# Reading a nanobody interface with a ribonuclease P protein

The starting design was a nanobody set against the protein component of ribonuclease P from Desulfotalea psychrophila, touching it with all three CDR loops and part of the framework.

Target sequence: MERYRLPKTAFVRKGWEYDAVYRGGRRLHGVGFTIIYLLNSTENNRLGISVHRKLRGAVKRNRIKRIIRECFRLHRDIFPQKADIVFAVRPGFALSSPEQIRQAVGSLCGTPCGVCNEKA

Starting nanobody: QVQLVESGGALVQPGGSLRLSCAASGFTSSDYYSRWYRQAPGKEREWVAGIPSEFDDESYEDSVKGRFTISRDDARNTVYLQMNSLKPEDTAVYYCAKLEFEGDEPVKEYWGQGTQVTVSS

Here is the predicted structure of the unmutated complex.
């Protein structure tokens, strides 16, 4: 069994959790995406995904969500820690694989996330 | 002046439907997080649904999921709440709220005056 396999509790699922992140989360801006994160009271980070309305087509939207979830599953440690996260996909998103997402997120948050506004 | 005006509240039978509207005027920014809240008599105000201005990912309180739908019409600067399969426990004053963003940060929050929804046999 892969050590990166995640239970359902690794994901933002409840509407009020999304609401809290949108209202109070810090933003890290990538090319074609934004990481919005809100520190939580647990030792674990959780992922939610929002896809911009201008990115049309259910197949395309679902593929984008799938590769982001796969990146989180494989590389959970590069995302903000101890936080609820909304990965907001915006027009201009051109990443097409979990590894491309890993590189983009890694360059955005080059230190452990408690200080994710820093770029080295 | 920025204003939010809710409308569409009414008395309805259990199992019925209503559509609430939240019309906005005086806004100069297009980047908002719009929400509906409700407050029943003797209870605290609770979040019902939310929709970001730039994303189609609506979110809902568990008790209304599958029955309520939040939507928006950018051309009319209006947010809607379609309420189906209404129950007596949905009786409340419903409030519209918008959180304005500038760049990276939430900057101001606006509230409507509310519209009464009553579900009673």
């Amino acid at each position: 069994m892969e050590r990166y396999r995640l239970p359902k509790t690794a994901f933002v699922r409840k509407g009020w959790e999304y609401d809290a992140v949108y209202r109070g989360g810090r933003r890290l801006h990538g090319v074609g995406f934004t990481i919005i994160y809100l520190l939580n009271s647990t030792e674990n980070n959780r992922l939610g995904i929002s896809v911009h309305r201008k990115l049309r087509g259910a197949v395309k939207r679902n593929r984008i969500k799938r590769i982001i979830r796969e990146c989180f599953r494989l590389h959970r440690d590069i995302f903000p820690q101890k936080a609820d996260i909304v990965f907001a996909v915006r027009p201009g998103f051109a990443l097409s694989s979990p590894e491309q997402i890993r590189q983009a997120v890694g360059s955005l948050c080059g230190t452990p996330c408690g200080v994710c506004n820093e770029k080295a | 002046q920025v204003q939010l005006v809710e409308s569409g509240g009414a008395l309805v039978q259990p199992g019925g439907s209503l559509r609430l509207s939240c019309a906005a005027s005086g806004f100069t920014s297009s980047d908002y997080y719009s929400r509906w809240y409700r407050q029943a008599p003797g209870k605290e105000r609770e979040w019902v649904a939310g929709i970001p201005s730039e994303f189609d990912d609506e979110s809902y309180e568990d008790s209304v999921k599958g029955r309520f739908t939040i939507s928006r019409d950018d051309a009319r600067n209006t947010v809607y709440l379609q309420m189906n399969s209404l129950k007596p426990e949905d009786t409340a004053v419903y409030y519209c709220a918008k959180l304005e963003f500038e760049g990276d940060e939430p900057v101001k929050e606006y509230w409507g005056q509310g519209t009464q929804v009553t579900v009673s046999s």

Residues are numbered sequentially along each chain, not by an antibody scheme. The binder's Y33 (CDR1) and W47 (framework) rested on a target helix, both hydrogen-bonded to its D19. CDR2 lay along target S50 to R53, where a strand runs into a loop, and CDR3 reached target R23 and H29. All structures and changes in binding described here were predicted by computation, and none was measured.

## CDR2 and the target strand

Introducing D57→V into the binder raised its predicted affinity. This CDR2 aspartate had hydrogen-bonded to target S50, whereas valine packed against it. The pose shifted, bringing binder F55 onto target T34 and I36 and separating binder E54 from target H52 and R53. The site may have suited a nonpolar group, which is easier to withdraw from water than a charge. This design became the current lead.

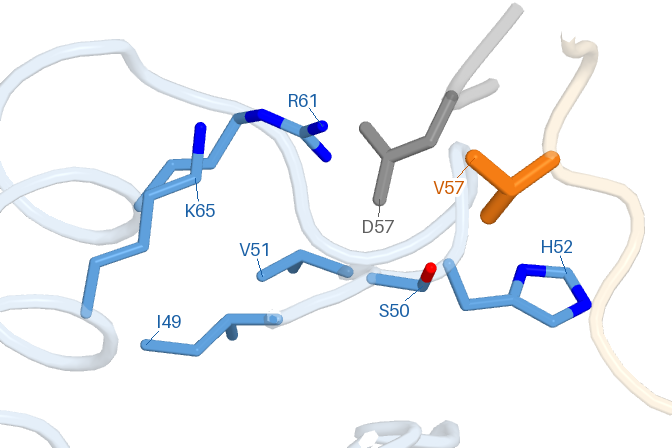
D57→V near target S50, V51 and H52, with the old side chain gray, the new one orange and target residues blue. Throughout, dashed lines are the polar contacts of just the one model drawn; some don't hold up in repeat predictions, and the text doesn't count them.

Predicted binding after P52→H, F55→Y and E100→A was far better than that of the current lead. In CDR2, histidine kept proline's packing on target Y22, while tyrosine lay against target S50, V51, H52, A88 and R90. Both new residues made backbone hydrogen bonds with target R53. Position 100, in CDR3, had no lasting contact before or after. The pose moved again, and binder R35 and Y37 engaged target D19 through a salt bridge and a hydrogen bond, respectively. This design alone could not apportion the credit, and all three substitutions were carried forward.

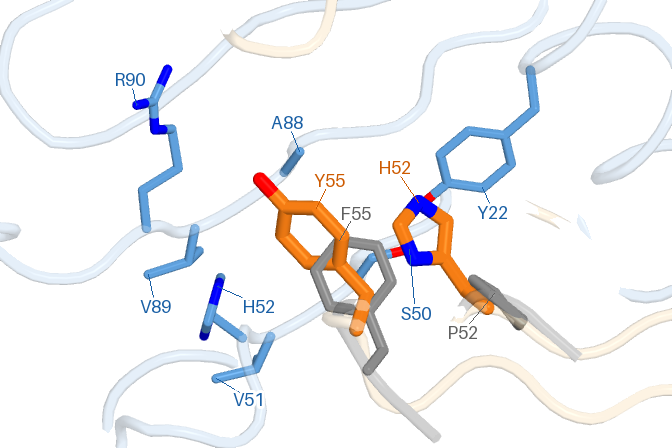
F55→Y and P52→H near target Y22, S50 to H52, A88 and R90, with the old binder laid onto the new pose.

## CDR3 and its basic neighbours

Carrying D104→V, the modelled complex appeared far less stable than the current lead. The aspartate had formed a salt bridge with target R90 and a hydrogen bond with target T34. Valine kept the packing on T34 and a backbone hydrogen bond to target R27, but could replace neither polar interaction, which probably explained the loss.

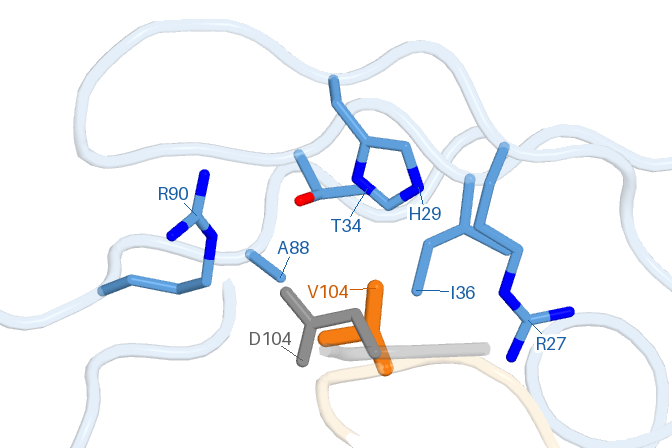
D104→V among target R27, T34 and R90.

The variant with D104→N, E105→L and E109→W was predicted to bind far worse. It removed three acidic CDR3 side chains: D104 had paired with target R90, E105 had touched target R27 and hydrogen-bonded to H29, and E109 had paired with target R23. Lost charge complementarity was a plausible cause, but the variant could not be placed reliably, so its contacts were unknown.

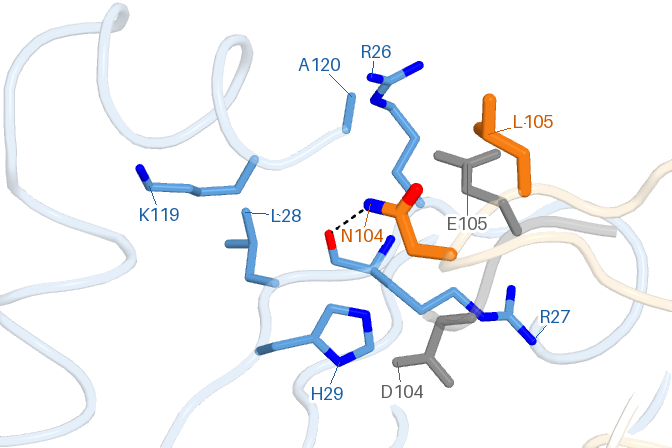
D104→N and E105→L with target R26 to H29, the old binder superimposed on the new pose.

## The CDR2 tip and the surrounding loops

Engineered into the current lead, Y55→N greatly loosened predicted binding. The tyrosine had spanned the target surface from S50, V51 and H52 across to A88 and R90. No dependable pose emerged with asparagine, which was presumably too small and polar to cover that patch.

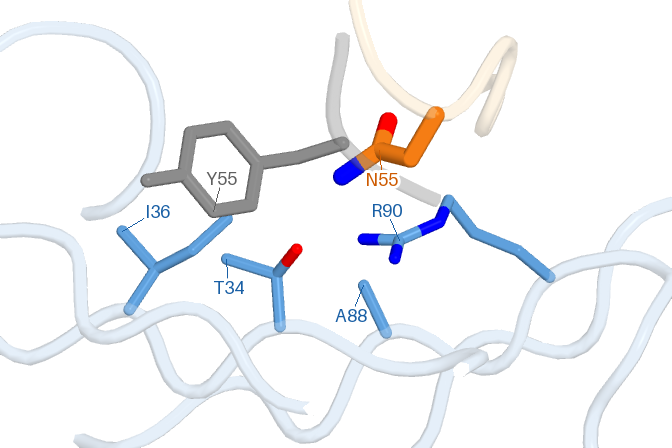
Y55→N with target T34, I36, A88 and R90, the old binder laid onto the new pose.

Against the current lead, E54→D with Y55→F and K108→E was computed to be far weaker. Binder E54 and Y55 had both contacted target H52 and R53, while K108 in CDR3 had no regular partner. Suspicion therefore fell on the CDR2 pair, although the new pose was too uncertain to show what had been lost.

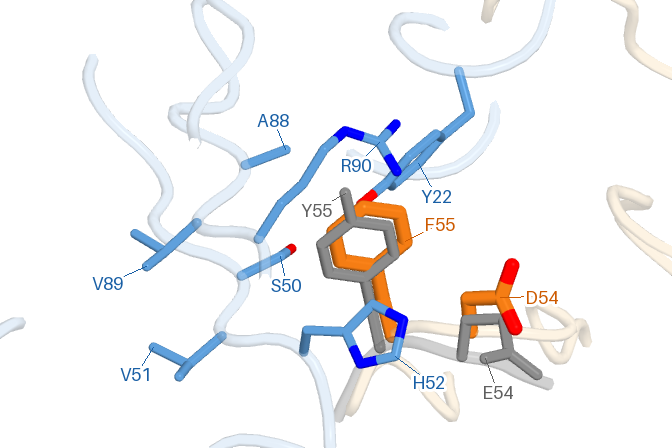
Y55→F and E54→D near target Y22, S50 to H52, A88 and R90.

Introducing R35→E, S53→W and P106→Y sharply lowered predicted affinity. Binder R35 had formed a salt bridge with target D19, S53 a backbone hydrogen bond with target R53, and P106 a packing contact with target R27. Putting an acid near D19 could have caused repulsion, and either large aromatic could have crowded the interface. Without a trustworthy pose, both ideas remained conjecture.

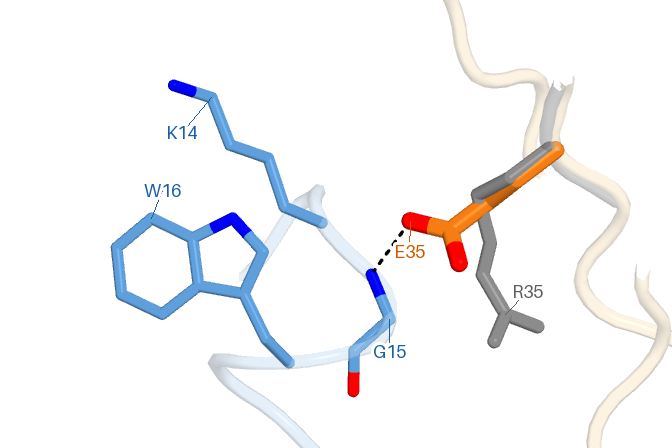
R35→E with target K14, G15 and W16, the old binder superimposed on the new pose.

Computed binding after E54→N was worse than that of the current lead. Asparagine still packed against target H52 and kept the main-chain hydrogen bond with target R53, but glutamate's hydrogen bonds to that histidine disappeared, as did the bond from binder Y37 to target D19. A shorter, neutral side chain seemed a poorer partner for the histidine.

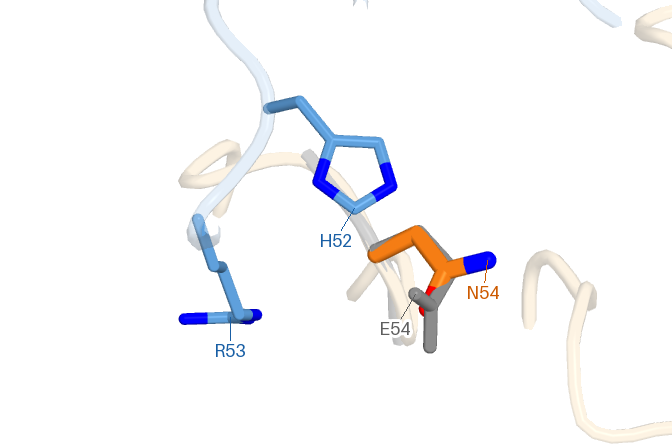
E54→N beside target H52 and R53.

With S34→M, V57→D and E102→Y, the modelled complex appeared less stable than the current lead. Binder positions 34 and 102 made no persistent target contact in either form. The restored aspartate at 57 kept valine's packing on target Y22 and added a hydrogen bond to it, but binder Y33, S53 and D56 each lost a hydrogen bond to the target. The result fitted a nonpolar preference at 57 without isolating it.

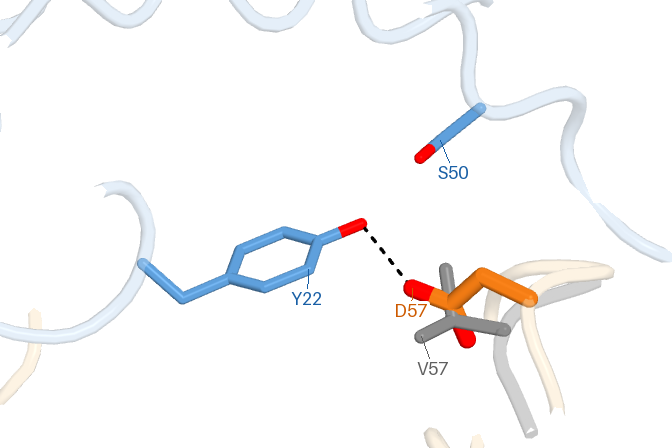
V57→D beside target Y22 and S50.

The E54→T variant was expected to bind less well than the current lead. Like asparagine, threonine preserved the packing on target H52 and the main-chain bond with target R53 while giving up the hydrogen bonds to the histidine. Polarity alone was apparently not enough here.

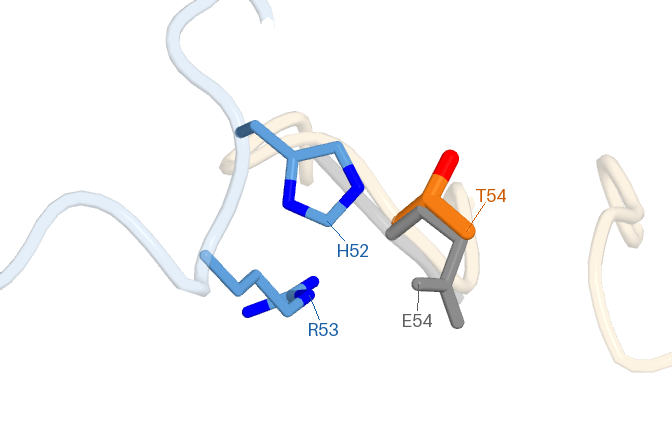
E54→T beside target H52 and R53.

Placed in the current lead, E105→Y loosened predicted binding. This CDR3 glutamate had lain against target R27 and H29, hydrogen-bonding to the latter, whereas tyrosine found no stable partner. The pose shifted, and binder R35 and Y37 lost their bonds to target D19. The glutamate may thus have helped to position the whole nanobody.

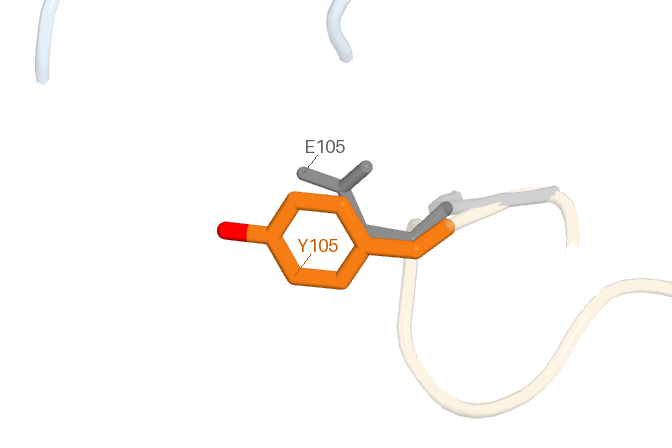
E105→Y with the old binder laid onto the new pose and no target residue near enough to draw.

## CDR2 between the target loop and helix

Compared with the current lead, E54→D was predicted to be far weaker. Aspartate kept the negative charge and even gained a salt bridge with target R53, yet it too lost the hydrogen bonds to target H52. Elsewhere, binder Y33 lost its bond to target D19 and its packing on target Y22. Together, the substitutions at 54 suggested that glutamate's reach mattered, though the contacts did not clearly explain why aspartate fared worst.

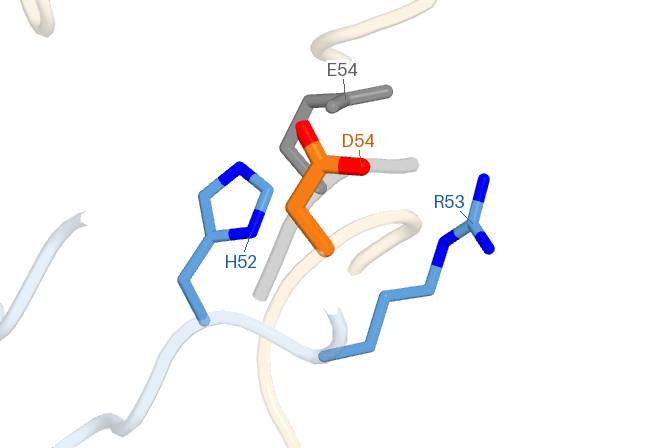
E54→D beside target H52 and R53.

Introducing R35→D, Y55→W and G103→T greatly reduced predicted affinity. Again an acid replaced the arginine that had paired with target D19. Tryptophan enlarged an already well-packed ring, and threonine restricted a CDR3 position where glycine had only grazed target H29 and R90. Any of these could have contributed, and no reliable pose was available to distinguish them.

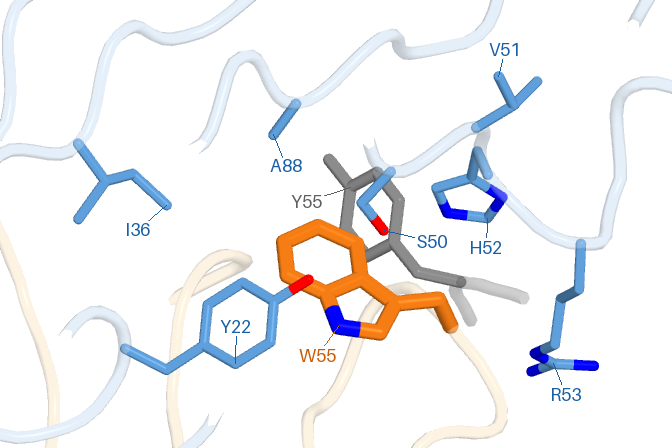
Y55→W among target Y22, I36, S50 to R53 and A88.

Predicted binding after Y55→F alone was far worse than that of the current lead. Phenylalanine touched the same target residues as tyrosine and kept the backbone hydrogen bond to target R53, so its own contacts did not explain the drop. Elsewhere, binder D56 lost its hold on target V51, and binder Y37 its bond to target D19. The hydroxyl therefore seemed important, and F55→Y had probably contributed to the earlier joint gain.

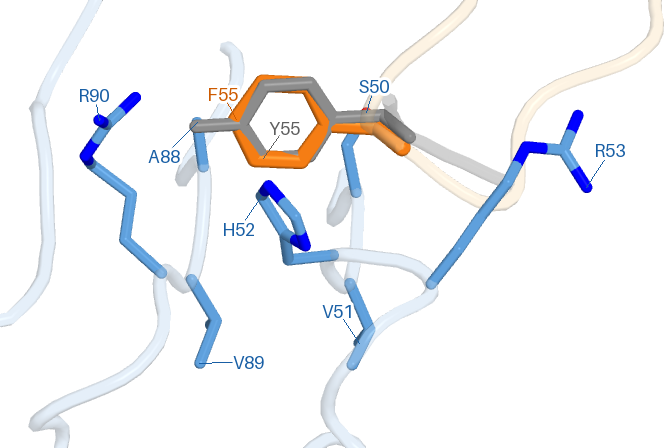
Y55→F among target S50 to R53 and A88 to R90.

Carrying V57→L, the modelled complex appeared more stable than the current lead. Valine had packed against target Y22, and the longer leucine reached both Y18 and Y22 on the target helix, probably burying more nonpolar surface. Next door, binder D56 gained a salt bridge with target R53 while losing one with target K65 and some contact with target V51. The substitution was kept.

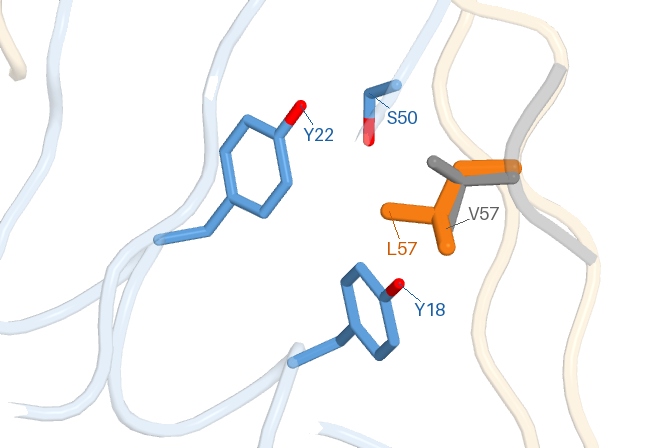
V57→L beside target Y18, Y22 and S50.

## The whole interface

The best design overall combined P52→H, F55→Y, D57→L and E100→A. Its interface was modelled with confidence, and it was predicted to bind far better than the start.

Final nanobody: QVQLVESGGALVQPGGSLRLSCAASGFTSSDYYSRWYRQAPGKEREWVAGIHSEYDLESYEDSVKGRFTISRDDARNTVYLQMNSLKPEDTAVYYCAKLAFEGDEPVKEYWGQGTQVTVSS

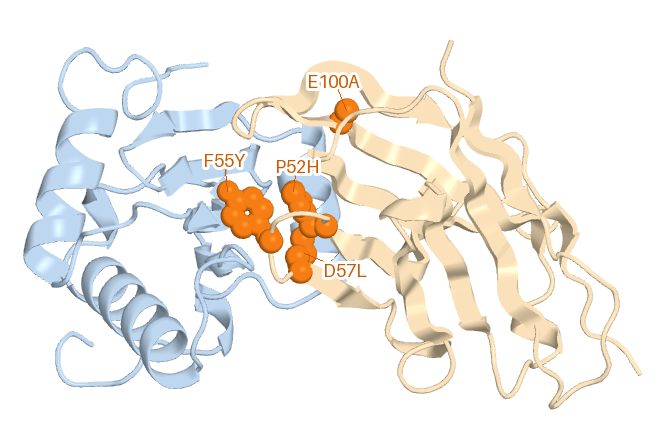
The final complex, with the target pale blue, the binder pale orange and side chains that differ from the start as orange spheres.

The predictions favored a closely fitted CDR2: glutamate at 54 to hydrogen-bond with target H52, tyrosine at 55 across the target strands, and a nonpolar residue at 57, with leucine the best tried, against target Y18 and Y22. In CDR3 they favored acids, with D104 facing target T34 and R90, and E105 facing target R27 and H29. Binder Y33, R35, Y37 and W47 surrounded target D19, although none was tested alone.

The predictions argued against shortening the side chain at 54, removing the ring or even the hydroxyl at 55, and trading the acids at 104 and 105 for hydrophobic or aromatic residues. Charge reversal at 35 also looked risky, though it was seen only alongside other substitutions.